# Side-chain swaps in a minibinder against an Asgard AsnC-type protein

The target was an HTH AsnC-type domain-containing protein from the Asgard group of archaea, and the sequence used may represent only one domain of it.

Target sequence: MDQKDRLILNALRKDGSLSVAKLAKNTNLPSTTVHNRIKRLKESKIIKNYTINIDKDRVYGNIVGFILIKVKNRDQREIVKELLKHDAVENAAIITGNTDIFIRIRVKSIEDLDTFILDYLRKIEGIQDSTTMISMEYREKN

The binder was a helical miniprotein of 87 residues.

Starting sequence: GEELNEEFAKKIARFRRFIEEAKRHGSKVSLQLIKQVIQLAKISIAFVKYLIRKSKDPKEKEERKNLLKQFKEVLKELEELYKKLSQ

Backbone model:
């Protein structure tokens, strides 16, 4: 992975719909170079897939929560895998400190937030406790 | 907006029903469940306080102040219930 690969990846991250011709123009590289490098980046799985950036607030809900989870007597990786299956969970991390797992959730309503905490999360085996914070203003880069 | 105020009003009603059931069933109520409901009440208080600060419509702002008052009453009852059952 060199500087030319990084230029191509940065341009694609800003607009994944760019043609090879536009990428070549934007990066000041020959079109054949851009074509071949994208092919290799896909083959090596550095480019995993293409996706879109959407207004998640309008599509999935504007209530964003952050939950710290304490685990007892269960593999944290198994719990993370289970949590990531729920549509409300946007990401998860195994973390250092007093708690074991961090998740960010997004829901459509206050009732959905309560249901996630009081019903879904409570019923997961191995979760000893959880602490929830709600986002007042949430922003993502990109 | 007004839909969010309605959601908070419904949440207050749900929490009041929860308190009534917990008072009826005492020792059968999980302390951990009450702790989580307390946390959700505190989250609602913080959220409603934020919404009051952002309100531009005086009628909407007054409705949110009333919601805040009701959530504080609910939180007090939940904390008293938790204390009583944890003895």
């Amino acid at each position: 992975m060199d500087q030319k690969d990084r230029l191509i990846l940065n341009a694609l991250r800003k607009d994944g719909s760019l043609s090879v011709a536009k990428l070549a123009k934007n990066t000041n590289l020959p079109s054949t170079t851009v074509h071949n490098r994208i092919k290799r980046l896909k083959e090596s799985k550095i480019i995993k897939n293409y996706t879109i950036n959407i207004d998640k607030d309008r599509v999935y809900g504007n209530i964003v929560g952050f939950i710290l989870i304490k685990v007892k007597n269960r593999d944290q990786r198994e719990i993370v895998k289970e949590l990531l299956k729920h549509d409300a969970v946007e990401n998860a991390a195994i973390i250092t400190g007093n708690t074991d797992i961090f998740i960010r959730i997004r829901v459509k309503s206050i009732e959905d937030l309560d249901t996630f905490i009081l019903d879904y999360l409570r019923k997961i085996e191995g979760i000893q406790d959880s602490t929830t914070m709600i986002s007042m203003e949430y922003r993502e880069k990109n | 907006g007004e839909e969010l105020n309605e959601e908070f009003a419904k949440k207050i009603a749900r929490f009041r029903r929860f308190i009534e059931e917990a008072k009826r069933h005492g020792s059968k109520v999980s302390l951990q469940l009450i702790k989580q409901v307390i946390q959700l009440a505190k989250i609602s208080i913080a959220f409603v306080k934020y919404l009051i600060r952002k309100s531009k419509d005086p009628k909407e702002k007054e409705e949110r102040k009333n919601l805040l008052k009701q959530f504080k009453e609910v939180l007090k009852e939940l904390e008293e219930l938790y204390k009583k059952l944890s003895q």

The site combined a helical stretch of the target, from Ile110 to Arg122, with strand residues between Gln128 and Ile134 and a loop bearing Met136 and Glu137. The binder met it with its first two helices. All structures were computed rather than measured, and every verdict on binding was a prediction drawn from a modelled interface. Each design was built on, and compared with, the best one so far, here called the template.

## Leu33Met

Leu33, in the binder's second helix, rested against target Arg122. The predicted effect of Leu33Met on binding was neutral, and the template stayed unchanged. Methionine lay against target Leu118 instead, so one nonpolar contact had apparently been traded for another of similar worth.

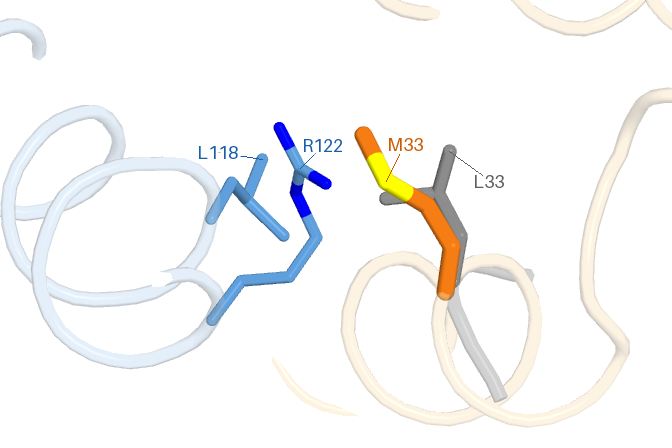
Leu33Met beside target Leu118 and Arg122, with the old side chain in gray, the new one in orange and target residues in blue. Throughout, dashed lines are the polar contacts of just the one model drawn; a bond that most other predictions lack is treated as absent in the text.

## Gln36Tyr

Gln36, in the second helix, hydrogen-bonded to target Asp129 and the backbone of Ser130. Here the swap to tyrosine left predicted affinity about the same, and it was not kept. The ring met target Ile117 and Arg122, and bonding to Ser130 persisted. The new packing may have offset the loss of the Asp129 bond and of binder Val37's contact with target Leu118.

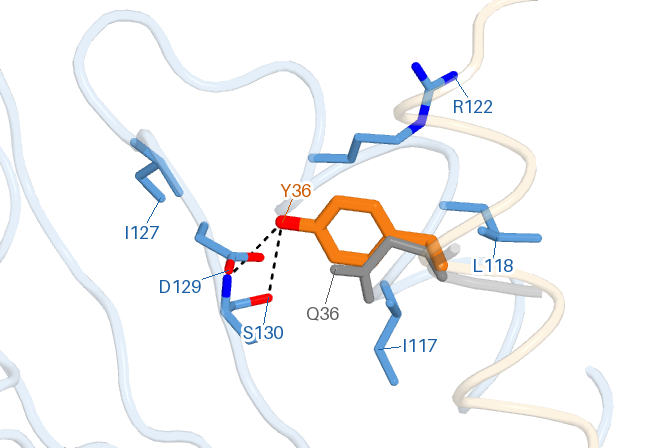
Gln36Tyr among target Ile117, Leu118, Arg122, Asp129 and Ser130.

## Tyr50Asp

Farther along that helix, Tyr50 lay against target Met136 and Glu137 and hydrogen-bonded to the latter. The consequence of Tyr50Asp was a large drop in predicted binding. Aspartate reached only Met136. A short, negative side chain was probably a poor substitute for a broad ring beside a methionine and a glutamate.

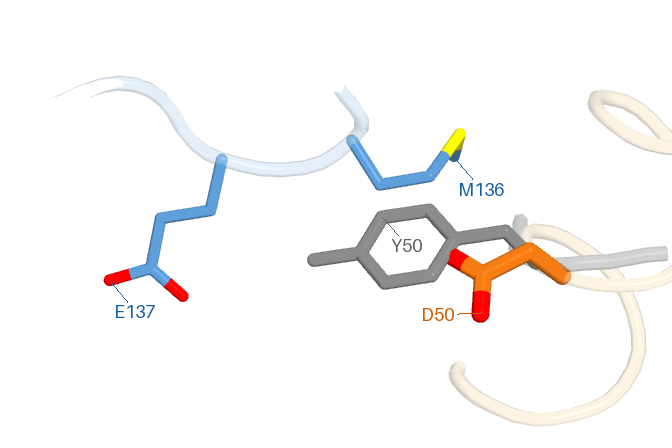
Tyr50Asp with target Met136 and Glu137.

## Phe15Arg and Gln32Asn

Phe15, in the first helix, only grazed target Asp114, and Gln32, in the second, only grazed target Gln128 and Asp129. With both swaps present, the binder's modelled hold loosened. Arg15 formed a salt bridge with Asp114 while Asn32 stayed marginal, but binder Glu7, Lys11 and Arg14 each lost some packing. Crowding of positive charges near Asp114 may have unsettled the first helix, although the swaps could not be judged separately.

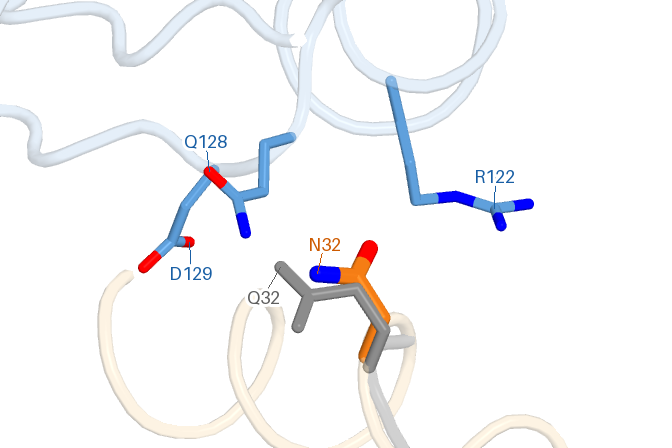
Gln32Asn near target Arg122, Gln128 and Asp129.

## Phe8Leu and Gln39Leu

Phe8, in the first helix, touched target Ile110. Gln39, in the second, lay along target Thr131 and Thr132 and hydrogen-bonded to the backbone of Ser130 and Thr132. Together, the leucine swaps were predicted to disfavor complex formation strongly. The binder could not be placed with confidence. Leucine cannot supply glutamine's hydrogen bonds to a strand and is smaller than phenylalanine, so either change could have been responsible.

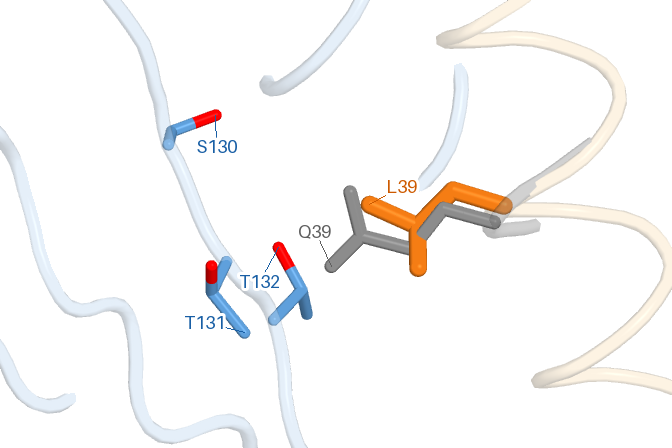
Gln39Leu beside target Ser130, Thr131 and Thr132.

## Lys11Met

Lys11, in the first helix, leaned on target Ile110 and Asp114 and formed a salt bridge with the aspartate. The computed effect of Lys11Met was severely detrimental, and no reliable bound arrangement emerged. Methionine has much of lysine's length but no charge, which suggested that the salt bridge helped to anchor this helix.

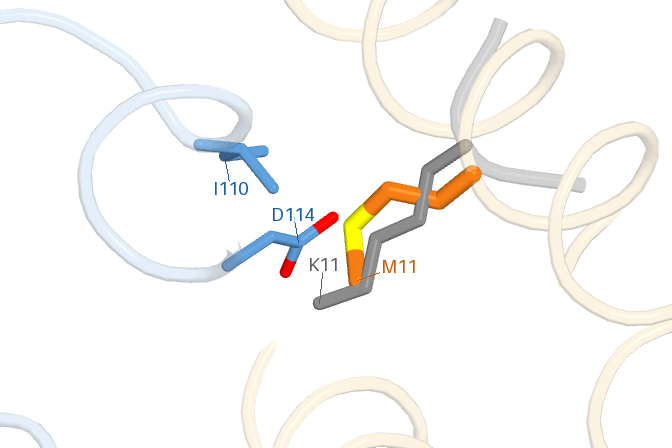
Lys11Met with target Ile110 and Asp114.

## Tyr50Leu

This swap offered a nonpolar replacement for the binder tyrosine that spanned target Met136 and Glu137. Leucine here lowered predicted affinity sharply. It touched only Met136, and distant binder Glu7 lost its contacts with target Ser109 and Ile110. Since leucine and aspartate both fared badly, the position seemed to need tyrosine's size or reach, which hydrophobicity alone could not replace.

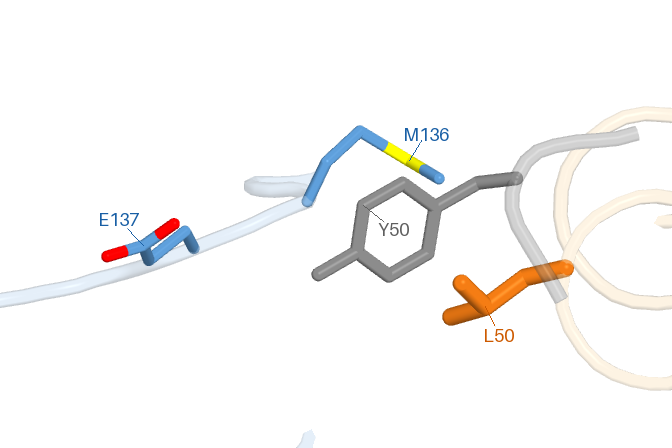
Tyr50Leu with target Met136 and Glu137.

## Glu7Asp and Phe47Ala

Glu7, in the first helix, touched target Ser109 and Ile110 and hydrogen-bonded to the Ile110 backbone. Phe47, in the second, covered target Ile110, Ile134 and Met136. The consequence of shortening both was much weaker predicted binding. Asp7 kept only its packing on Ile110, and Ala47 reached only Met136. Uncovering the hydrophobic patch was a plausible cause, but the lost hydrogen bond may also have mattered.

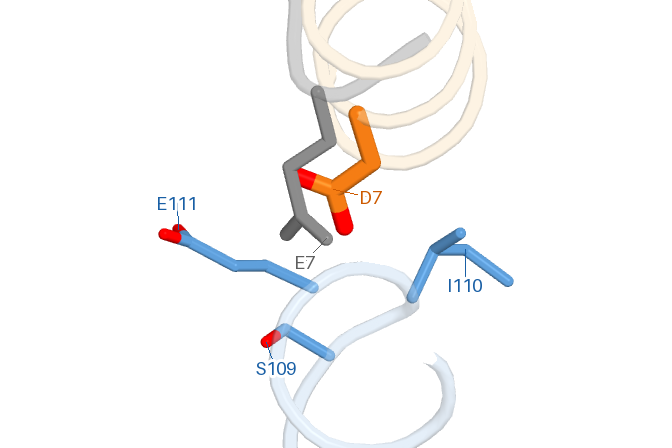
Glu7Asp near target Ser109, Ile110 and Glu111.

## Lys10Arg

Lys10, in the first helix, had no persistent contact with the target. With arginine in its place, the modelled hold tightened, and this design became the template. Arg10 made no lasting contact either, so the contacts did not explain the gain.

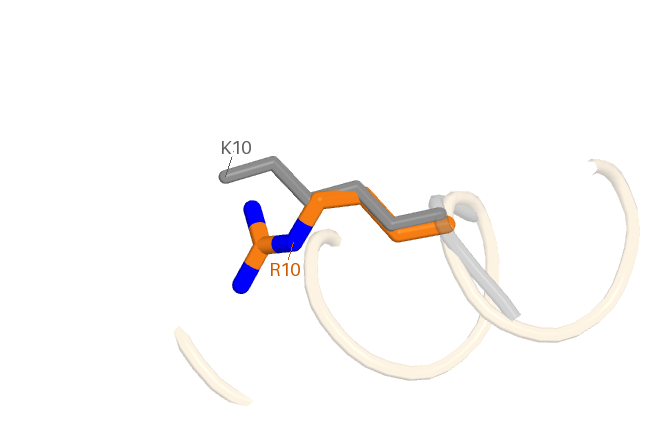
Lys10Arg, with no target residue close enough to be drawn.

## Lys11Ser

In the new template, Lys11 still lay against target Ile110 and paired with Asp114. Lys11Ser was predicted to work heavily against complex formation. Serine scarcely reached either residue, binder Leu4 and Glu7 lost their packing on Ile110, and binder Gln39 lost its bond to the target's Ser130 backbone. As with methionine, the missing charge offered a likely reason, here compounded by a shorter reach.

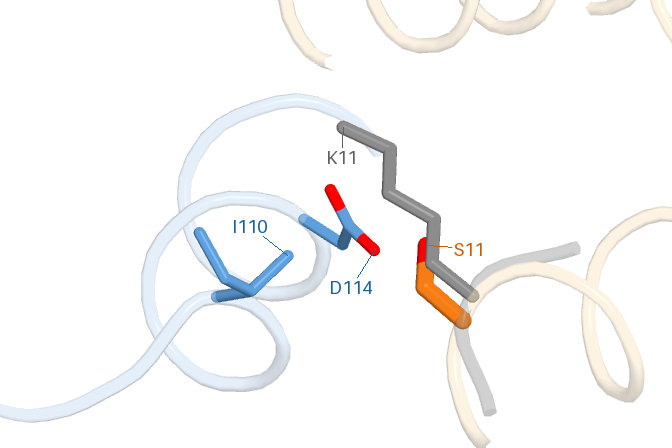
Lys11Ser with target Ile110 and Asp114.

## Lys11Tyr and Gln36His

These swaps replaced the binder lysine paired with target Asp114 and the glutamine bonded to target Asp129 and Ser130. Their joint effect on predicted binding was strongly detrimental, and the model settled on no trustworthy complex. The earlier swaps at position 11 made the lost lysine a sufficient explanation, leaving histidine's own contribution unknown.

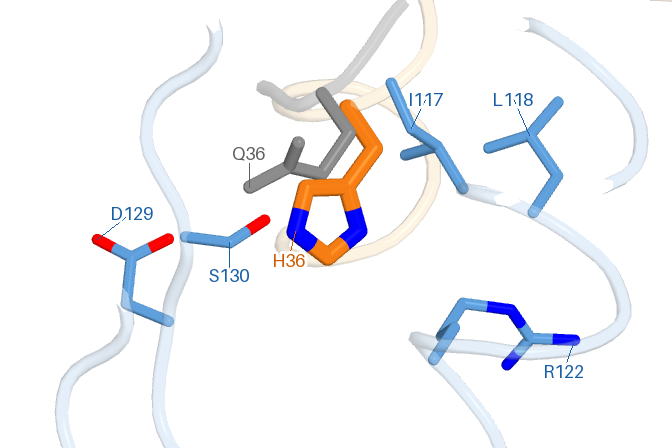
Gln36His among target Ile117, Leu118, Arg122, Asp129 and Ser130.

## Phe15Tyr

Binder Phe15 lay at the very edge of contact with target Asp114. Here the swap to tyrosine raised predicted affinity, and the design became the template. Tyr15 hydrogen-bonded to Asp114, and binder Arg10 now touched target Glu111, although Tyr50 lost its packing on target Glu137. The hydroxyl probably helped by giving the aspartate another partner without adding charge beside Lys11.

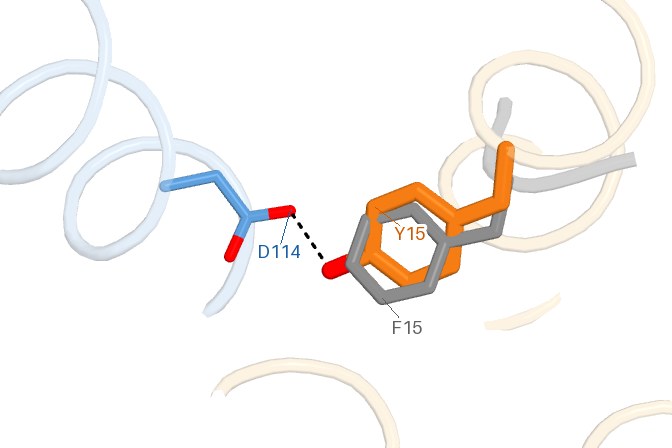
Phe15Tyr beside target Asp114.

## Lys11Ser revisited

Serine again replaced the binder lysine that contacted target Ile110 and Asp114, now with Tyr15 present. Predicted binding worsened, though less steeply than before. Ser11 hydrogen-bonded to Asp114 and binder Arg14 reached target Leu118 and Asp119, but binder Leu4 and Glu7 lost contact with Ile110. The new contacts, perhaps aided by Tyr15, appeared to compensate only partly for the salt bridge.

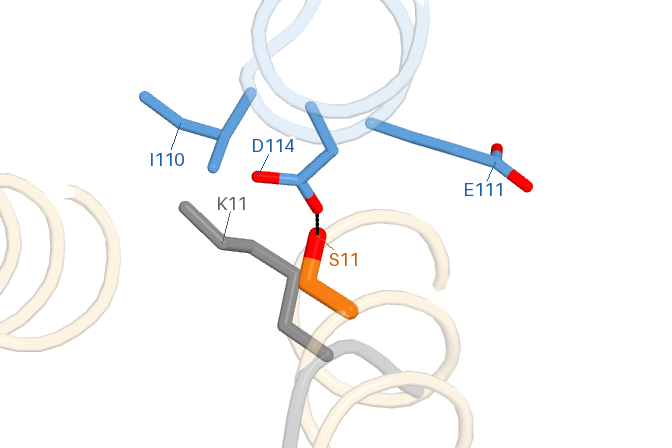
Lys11Ser near target Ile110, Glu111 and Asp114.

## Leu33Asp and Phe47Tyr

Binder Leu33 rested on target Arg122, while Phe47 now covered target Ile63 as well as Ile110, Ile134 and Met136. With both swaps present, the predicted hold tightened, and this design became the template. Asp33 formed a salt bridge with Arg122, and Tyr47 preserved the ring's contacts. Binder Arg14 also gained a salt bridge with target Asp119, while Leu4 and Glu7 came away from target Ile110. Charge pairing at Arg122 was an attractive explanation, but neither swap was tested alone.

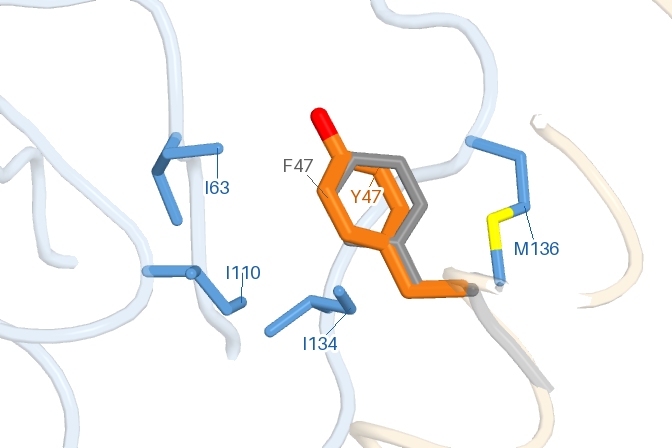
Phe47Tyr against target Ile63, Ile110, Ile134 and Met136.

## Arg10Glu and Tyr15Trp

By this stage binder Arg10 formed a salt bridge with target Glu111, and Tyr15 both touched and hydrogen-bonded to target Asp114. The two swaps together were predicted to disfavor the complex strongly. Glu10 placed a negative charge beside Glu111, and Trp15 only brushed Asp114. Binder Arg14 switched from target Asp119 to Glu111. Repulsion and the missing hydrogen bond probably both contributed, in unknown proportions.

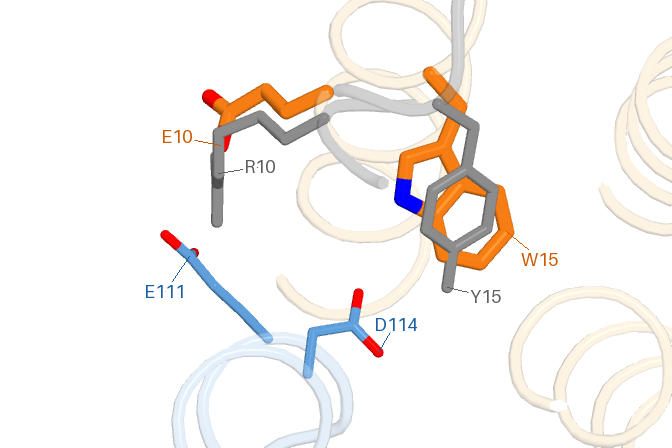
Tyr15Trp and Arg10Glu with target Glu111 and Asp114.

## Val37Leu

Val37, in the second helix, sat against target Leu118. The predicted effect of Val37Leu was unfavorable. Leucine kept that contact, but binder Arg14 lost its packing on Leu118 and Gln32 its packing on target Asp129, while Leu4 and Glu7 returned to target Ile110. The larger side chain may have shifted the binder in a place that valine already filled.

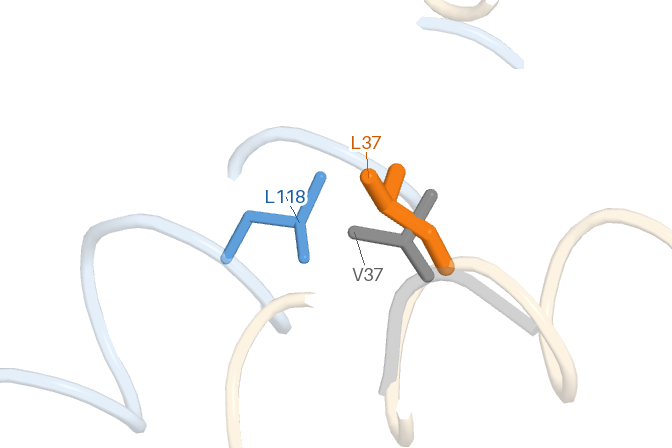
Val37Leu against target Leu118.

## Arg10Tyr and Ile43His

Binder Arg10 paired with target Glu111, and Ile43, in the second helix, nestled against target Leu113, Thr132 and Ile134. Here the two swaps lowered predicted affinity greatly. Tyr10 touched Glu111 without a salt bridge, and His43 bonded to the Thr132 backbone but lost Leu113. Binder Ser30 and Gln32 also lost contacts with target Arg122. Both the lost charge and a polar ring in a largely nonpolar site could have been costly.

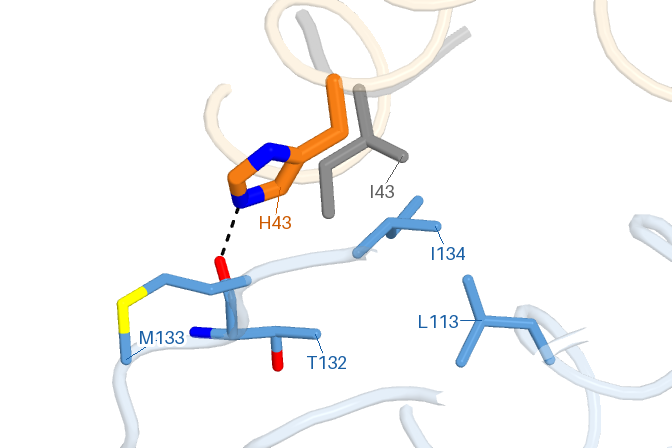
Ile43His among target Leu113, Thr132, Met133 and Ile134.

## The final design and the target's preferences

The best design carried Lys10Arg, Phe15Tyr, Leu33Asp and Phe47Tyr. Its interface was modelled with confidence, and its predicted binding was far better than that of the starting sequence.

Final sequence: GEELNEEFARKIARYRRFIEEAKRHGSKVSLQDIKQVIQLAKISIAYVKYLIRKSKDPKEKEERKNLLKQFKEVLKELEELYKKLSQ

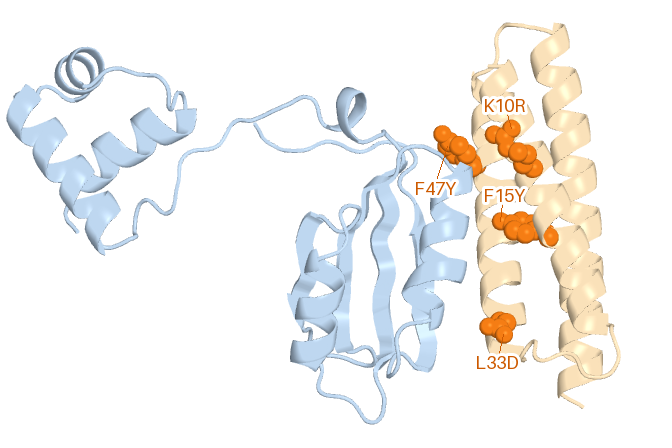
The final complex, with the target in pale blue, the binder in pale orange and the side chains that differ from the start as orange spheres.

Along the binder's first helix, the predictions favored positive charges and hydrogen-bond donors facing the target's acidic residues. Lys11 on target Asp114 was the clearest requirement, supported by Tyr15, while Arg10 paired with target Glu111 and Arg14 with target Asp119.

Along the second helix, they favored compact nonpolar residues at positions 37, 40 and 43 against target Leu113, Ile117, Leu118 and Ile134, although Leu40 was never varied. Large rings suited position 47, over the patch around target Ile110 and Ile134, and position 50, against target Met136. Polar residues completed the interface, with Asp33 opposite target Arg122, Lys35 opposite target Asp129, and Gln36 and Gln39 bonded to the target's strand backbone. Position 36 also tolerated tyrosine.

Single swaps argued against removing the charge at position 11, replacing Tyr50 with a smaller residue, or enlarging Val37. Paired swaps suggested, less firmly, avoiding an acid beside target Glu111, arginine or tryptophan at position 15, a nonpolar residue at 39, a polar ring at 43 and a small side chain at 47.